# Fitting a nanobody to a Xenorhabdus immunity protein

The surface this nanobody covers on its target, an immunity protein from Xenorhabdus, is mostly helical. A glutamine and an aspartate offer hydrogen bonds, aromatic and aliphatic side chains offer nonpolar surface, and strand residues complete the site.

Target sequence: MSYIKKMIENESIEDTLMYLSLKKSYQTIDLLYVQYRFEAIAEGILLNTYMKLFQERKLIQNGKKVIKGPNWEEPDFIKINKYNID

Starting nanobody: QVQLQESGGGLVQAGGSLRLSCAASGSSVDDYNMTWYRQAPGKQREWVATMYINGLTVYASSVEGRFTLSRDNAKNTVYLQMNSLKPEDTAVYYCNLVLGPRAYWGQGTQVTVSS

Predicted complex (target, then binder):
Amino acid sequence: MSYIKKMIENESIEDTLMYLSLKKSYQTIDLLYVQYRFEAIAEGILLNTYMKLFQERKLIQNGKKVIKGPNWEEPDFIKINKYNID
Amino acid sequence: QVQLQESGGGLVQAGGSLRLSCAASGSSVDDYNMTWYRQAPGKQREWVATMYINGLTVYASSVEGRFTLSRDNAKNTVYLQMNSLKPEDTAVYYCNLVLGPRAYWGQGTQVTVSS
């Protein structure tokens, strides 16, 4: 839980969505953004970025789940294990 | 197939009220976050308010205290009650939900607030 708040507050919306969309529904992510980074909601940035990631094939739909697309790129915060995930 | 239909827009004088409706088919309104956006001519689309699955409602600062979301699950409809309308509220209002890679939008309903 604490790493999700820090991630939303500190990382780009694009990189955060490439990680979190693999684990949580858009509805849950939207609610987390209203709690921790409200301007992304107020300015429409979260929705626009989410749609862009599908357009760019960084995310794709597989049944009811969102999975890595062929152009998915591992966020730097995962590469350096910034939040000690896994 | 998900379809959304807005209604309830119109011409109203400043200080007046309107209630917008967003009727859904192909999905239940309580299964998704239901969002209202608006777009004035020549401007980017602006977020107005969201009703979350858990019933929480959140509003843009420009409308908080004046606009109220409600939901009627039996009619599968979300309402936006707009009170104390200002000319700055003039826009086409759209309801929206997101399912997977797709955002579903209604056709929009025009709200015009005269001074």

Residues are numbered sequentially along each chain, not by an antibody scheme. All structures and binding effects here are computed, and none comes from experiment.

At the start, the binder's N33 in CDR1 and Y52 in CDR2 hydrogen-bond to the target's Q27 and D30, respectively. CDR3 lies across target Y26, Y50, M51, F54 and Q61. From the framework, W47 covers target F38, I41 and A42, while Y37 and W105 rest on target L47. Each variant is built on, and compared with, the best design so far.

## The polar patch and its nonpolar neighbours

The first variant carries N33→R and Y52→R, which together are predicted to weaken binding. Binder N33 originally bonds to the backbone of target Q27, while Y52 bonds to target D30 and lies against L31 and V34. Arginine could in principle pair with aspartate, but it is long, flexible and lacks a ring for packing. The variant cannot be placed reliably on the target, so its contacts are unknown.

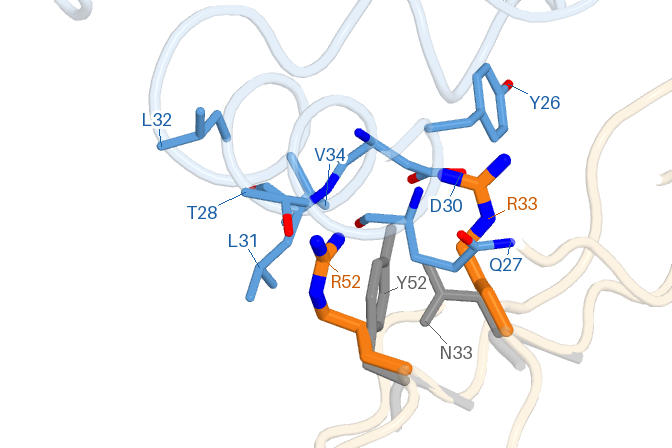
N33→R and Y52→R overlaid on the earlier pose near target Q27, D30, L31 and V34, with old side chains gray, new ones orange and target residues blue. Dashes in these pictures mark polar contacts in a single prediction; the discussion ignores those that don't recur across predictions.

With L56→N and A103→S, computed binding goes down. Binder L56 grazes target L31, and A103 sits against target M51. Both mutations put polar groups where nonpolar ones meet the target, a plausible cost, although no dependable model of the complex confirms it.

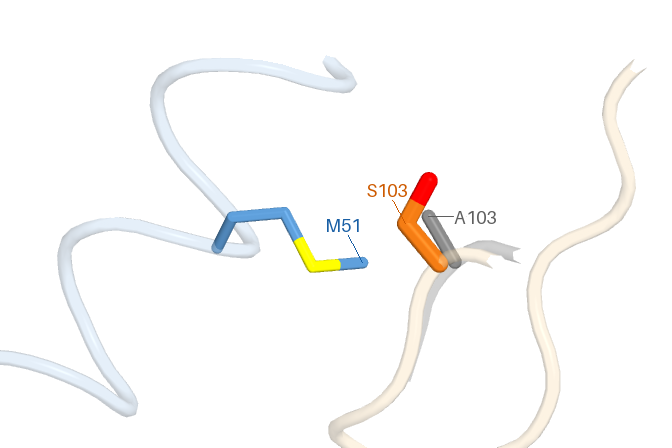
Binder A103→S beside target M51.

Combining Y52→S with N96→L is expected to reduce affinity. Serine keeps a hydroxyl but has neither tyrosine's reach toward target D30 nor its broad face for L31 and V34. Binder N96 only brushes target L47, and with the variant's position uncertain, there is no telling whether leucine fits there.

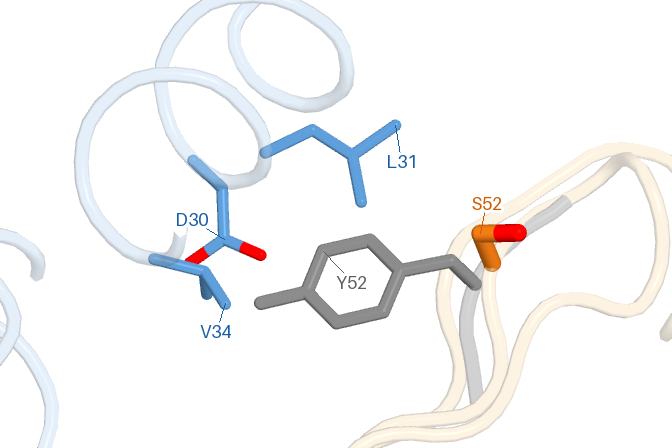
Binder Y52→S with target D30, L31 and V34.

## CDR3 against target Y50, M51 and F54

V98→F and P101→F are predicted to weaken binding, so the starting design stays. Binder V98 nestles against target Y26 and Y50 while its backbone bonds to Q27, and P101 meets target F54 and Q61. No clear binding arrangement emerges for the variant. Phenylalanine is suitably nonpolar, but may be too bulky here or leave the loop poorly shaped.

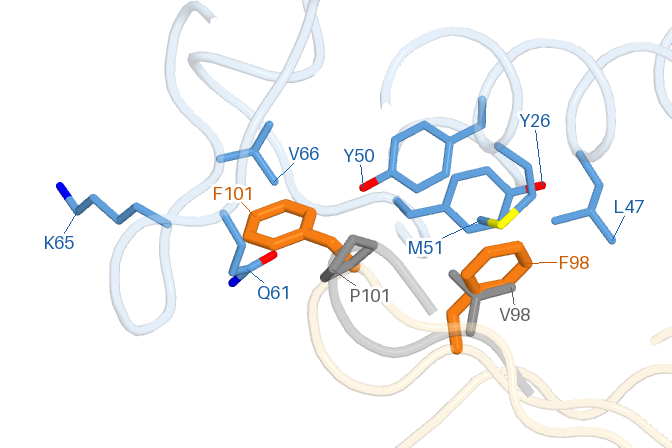
V98→F and P101→F overlaid on the earlier pose among target Y26, Y50, M51 and Q61.

The pair G100→P and A103→V is expected to enhance affinity, and both are carried forward. Glycine's backbone hydrogen bond to target Y50 gives way to a proline ring resting on Y50, F54 and V66. Proline also restricts the backbone, which may steady the loop.

Valine keeps alanine's contact with target M51. Elsewhere, binder N33 gains hydrogen bonding to target Q27, while Y37 and W105 lose touch with target L47. The proline's packing is an attractive explanation, but this variant does not separate the mutations.

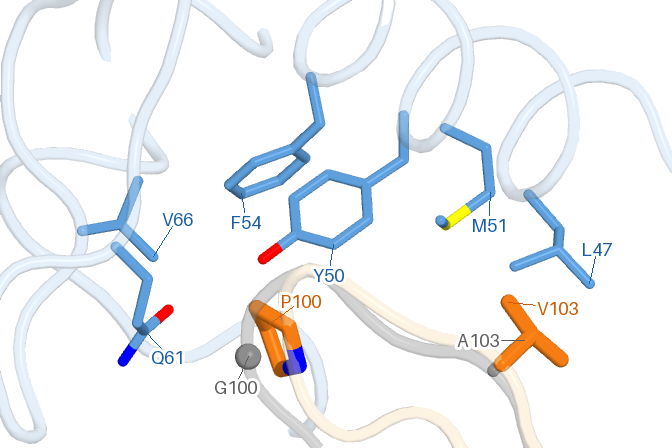
G100→P and A103→V with target L47, Y50, M51, F54 and V66.

After P101→V and R102→M, computed binding goes down sharply. In the best design so far, P101 leans on target F54 and R102 only skims M51. The variant has no trustworthy placement, but losing proline's rigidity could unsettle this turn of CDR3.

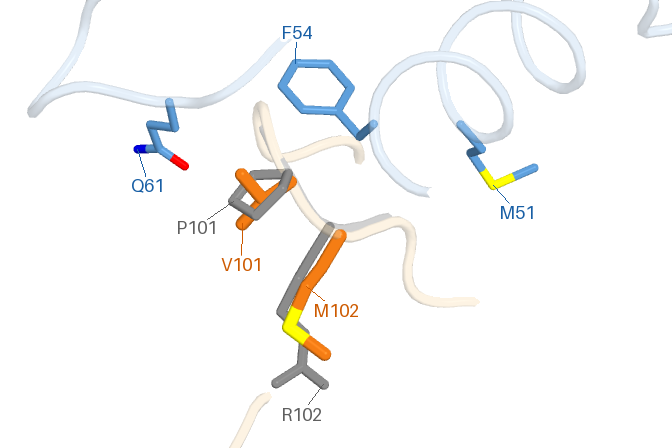
P101→V and R102→M near target M51, F54 and Q61.

I53→Q together with P101→L is expected to reduce affinity greatly. These replace the binder side chains lying against target Q27 and F54, respectively, and the new contacts cannot be resolved. Phenylalanine, valine and leucine at 101 have now all appeared in losing variants. That suggests nonpolar character cannot substitute for proline's shape, though each comes with another mutation.

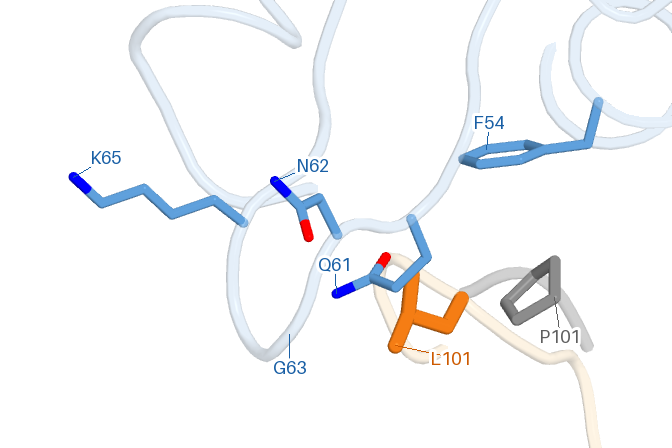
P101→L overlaid on the earlier pose near target F54, Q61 and K65.

## Around target Q27 and L47

N33→S with Y52→V is predicted to weaken binding severely. Binder N33 holds target Q27 through both backbone and side chain, and Y52 bonds to target D30. Serine has less reach than asparagine, and valine's side chain cannot hydrogen-bond. Both anchors probably suffer, although the modelled complex is too uncertain to show it.

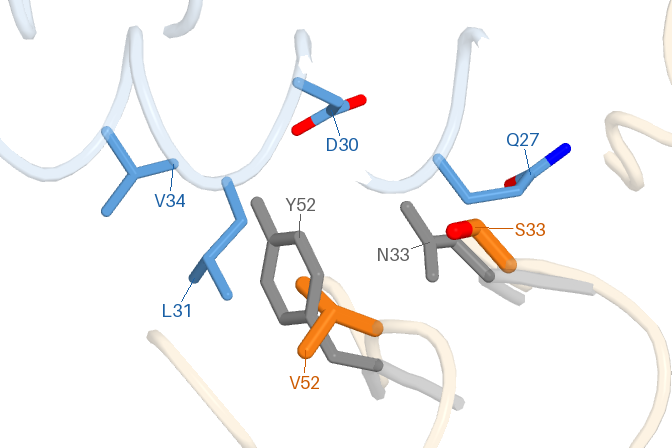
N33→S and Y52→V overlaid on the earlier pose with target Q27, D30, L31 and V34.

With the binder's D30→S and I53→T, computed binding goes up substantially, and both are kept. Binder position 30 makes no lasting target contact before or after. At 53, isoleucine's packing against target Q27 shrinks to a glancing touch, so the contacts do not explain the gain. Removing a negative charge from CDR1, or placing a smaller, more polar residue beside the glutamine, might help.

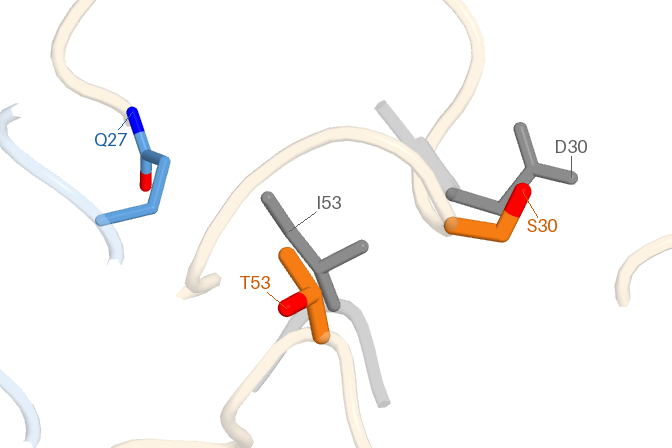
Binder D30→S and I53→T, shown with target Q27.

D31→G plus V103→L is expected to reduce affinity markedly. Glycine gives up a faint contact with target Q27, while leucine touches target L47 and M51, as valine does by this stage. Binder N33 gains a bond to target D30, and V98 reaches L47. However, target Q27 loses its packing with binder Y32 and its backbone-mediated bonds with N33. A more flexible CDR1, or extra bulk at 103, could be loosening that grip.

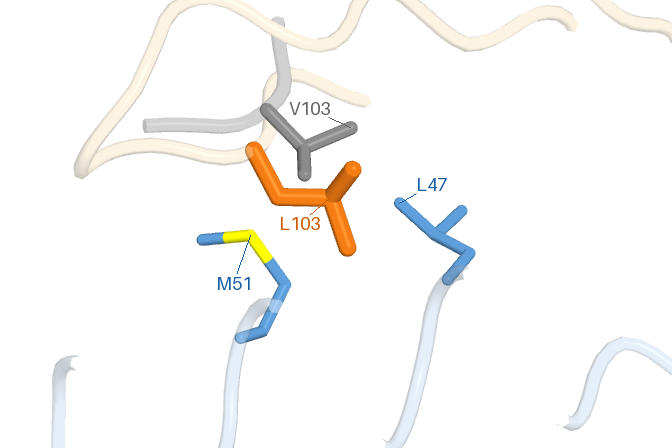
Binder V103→L with target L47 and M51.

S28→T and V103→A are predicted to strengthen binding considerably, making this the best design so far. Neither residue at binder position 28 engages the target steadily. The restored alanine touches only target M51, framework Y37 and W105 return to target L47, and N33 gains a bond to target D30. A small side chain at 103 seems to let the framework settle closer, though T28 may contribute indirectly.

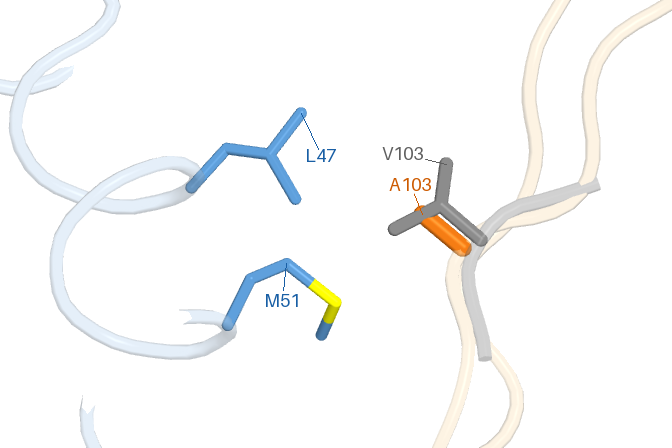
Binder V103→A with target L47 and M51.

## CDR1 and CDR2 along the helix, and the rim at target M51

When T53→P joins N54→G, computed binding goes down steeply. Proline brushes target Q27 much as threonine does, and glycine loses a marginal contact with target L31. The larger changes are in CDR1, where Y32 leaves target Q27 and N33 loses both its backbone's bond to Q27 and its bond to target D30. Altered CDR2 backbone geometry may be disturbing the neighbouring loop.

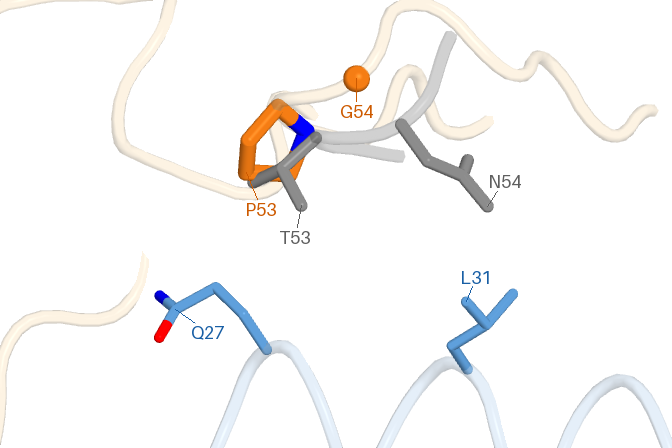
T53→P and N54→G beside target Q27 and L31.

The combination of T53→G and A103→M is expected to reduce affinity by a wide margin. Glycine drops the light touch on target Q27, while methionine reaches L47 as well as M51. Despite that extra packing, binder Y32 and the backbone-mediated bonds of N33 let go of target Q27. The same losses accompany leucine at 103, but both variants also introduce a glycine, so either bulk or flexibility could be responsible.

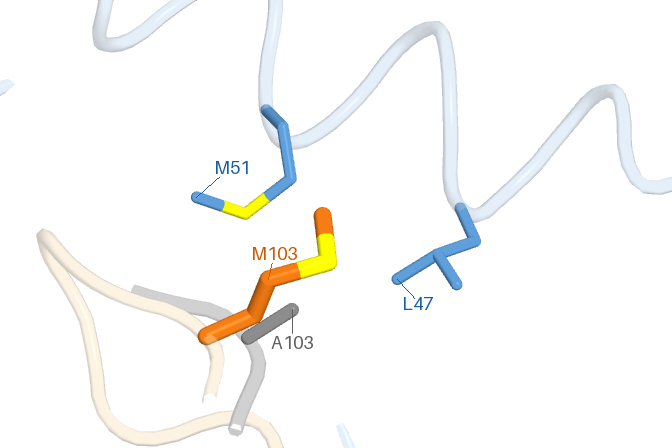
Binder A103→M with target L47 and M51.

N33→T and L56→F are predicted to weaken binding greatly. Phenylalanine makes fuller contact with target L31, and binder T53 settles against Q27. Threonine at 33, however, offers only hydrogen bonding to Q27 in place of asparagine's network across target Q27 and D30. Binder Y32 and the V98 backbone also release Q27, and Y52 leaves target V34. Added packing apparently cannot repay these losses.

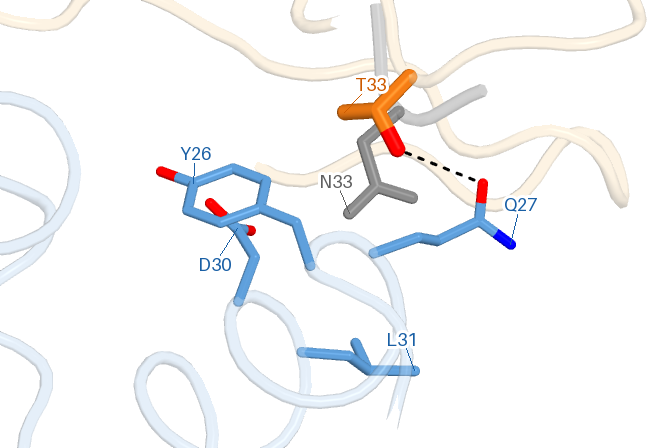
Binder N33→T among target Y26, Q27, D30 and L31.

With Y32→N and R102→F, computed binding goes down a long way. Asparagine scarcely reaches target Q27, where tyrosine offered a broad surface, and phenylalanine stays as peripheral to target M51 as arginine. Binder N33 also loses its backbone's bond to Q27 and its bond to target D30, suggesting that Y32 helps position its neighbour.

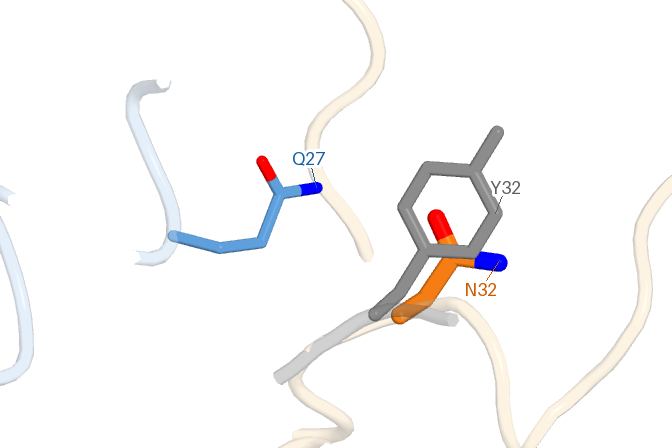
Binder Y32→N beside target Q27.

Pairing N54→A with R102→V is expected to reduce affinity. Alanine loses the slight contact with target L31, and valine, like arginine, merely skims M51. The bond between binder N33 and target D30 disappears, but those to Q27 survive, which may be why this setback is milder.

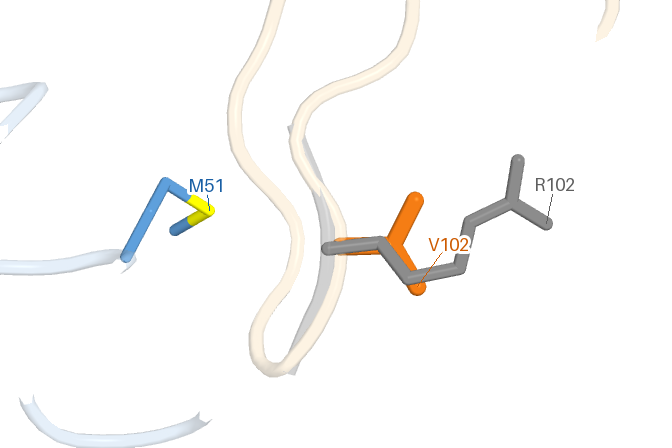
Binder R102→V beside target M51.

## The whole interface

The best design overall carries S28→T, D30→S, I53→T and G100→P, with position 103 back at alanine. It is predicted to bind far more strongly than the starting nanobody, and its interface is modelled with confidence.

Final nanobody: QVQLQESGGGLVQAGGSLRLSCAASGSTVSDYNMTWYRQAPGKQREWVATMYTNGLTVYASSVEGRFTLSRDNAKNTVYLQMNSLKPEDTAVYYCNLVLPPRAYWGQGTQVTVSS

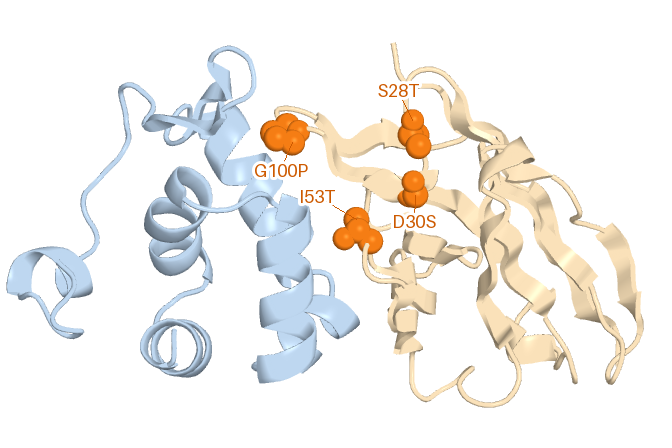
The final complex, with the target pale blue, the binder pale orange and side chains that differ from the start as orange spheres.

The predictions favor a precise polar fit around target Q27 and D30. On the binder, that means asparagine at 33 for hydrogen bonding, tyrosine at 32 against Q27, and tyrosine at 52 to bond with D30 while covering L31 and V34. Threonine at binder positions 28 and 53 and serine at 30 accompany large predicted gains, though their separate roles are unresolved.

On the nonpolar surface, the models favor compact side chains: V98 against target Y26 and Y50, prolines at 100 and 101 around F54, and alanine at 103 against M51. Framework aromatics complete the fit, with Y37 and W105 on target L47, and W47 on F38, I41 and A42.

Since mutations come in pairs, the cautions are inferences. The predictions argue against replacing binder Y32, N33, Y52 or P101, putting glycine at 31, 53 or 54, or placing a long side chain at 103. Above all, they disfavor extra nonpolar contact that comes at the expense of the hydrogen bonds to target Q27.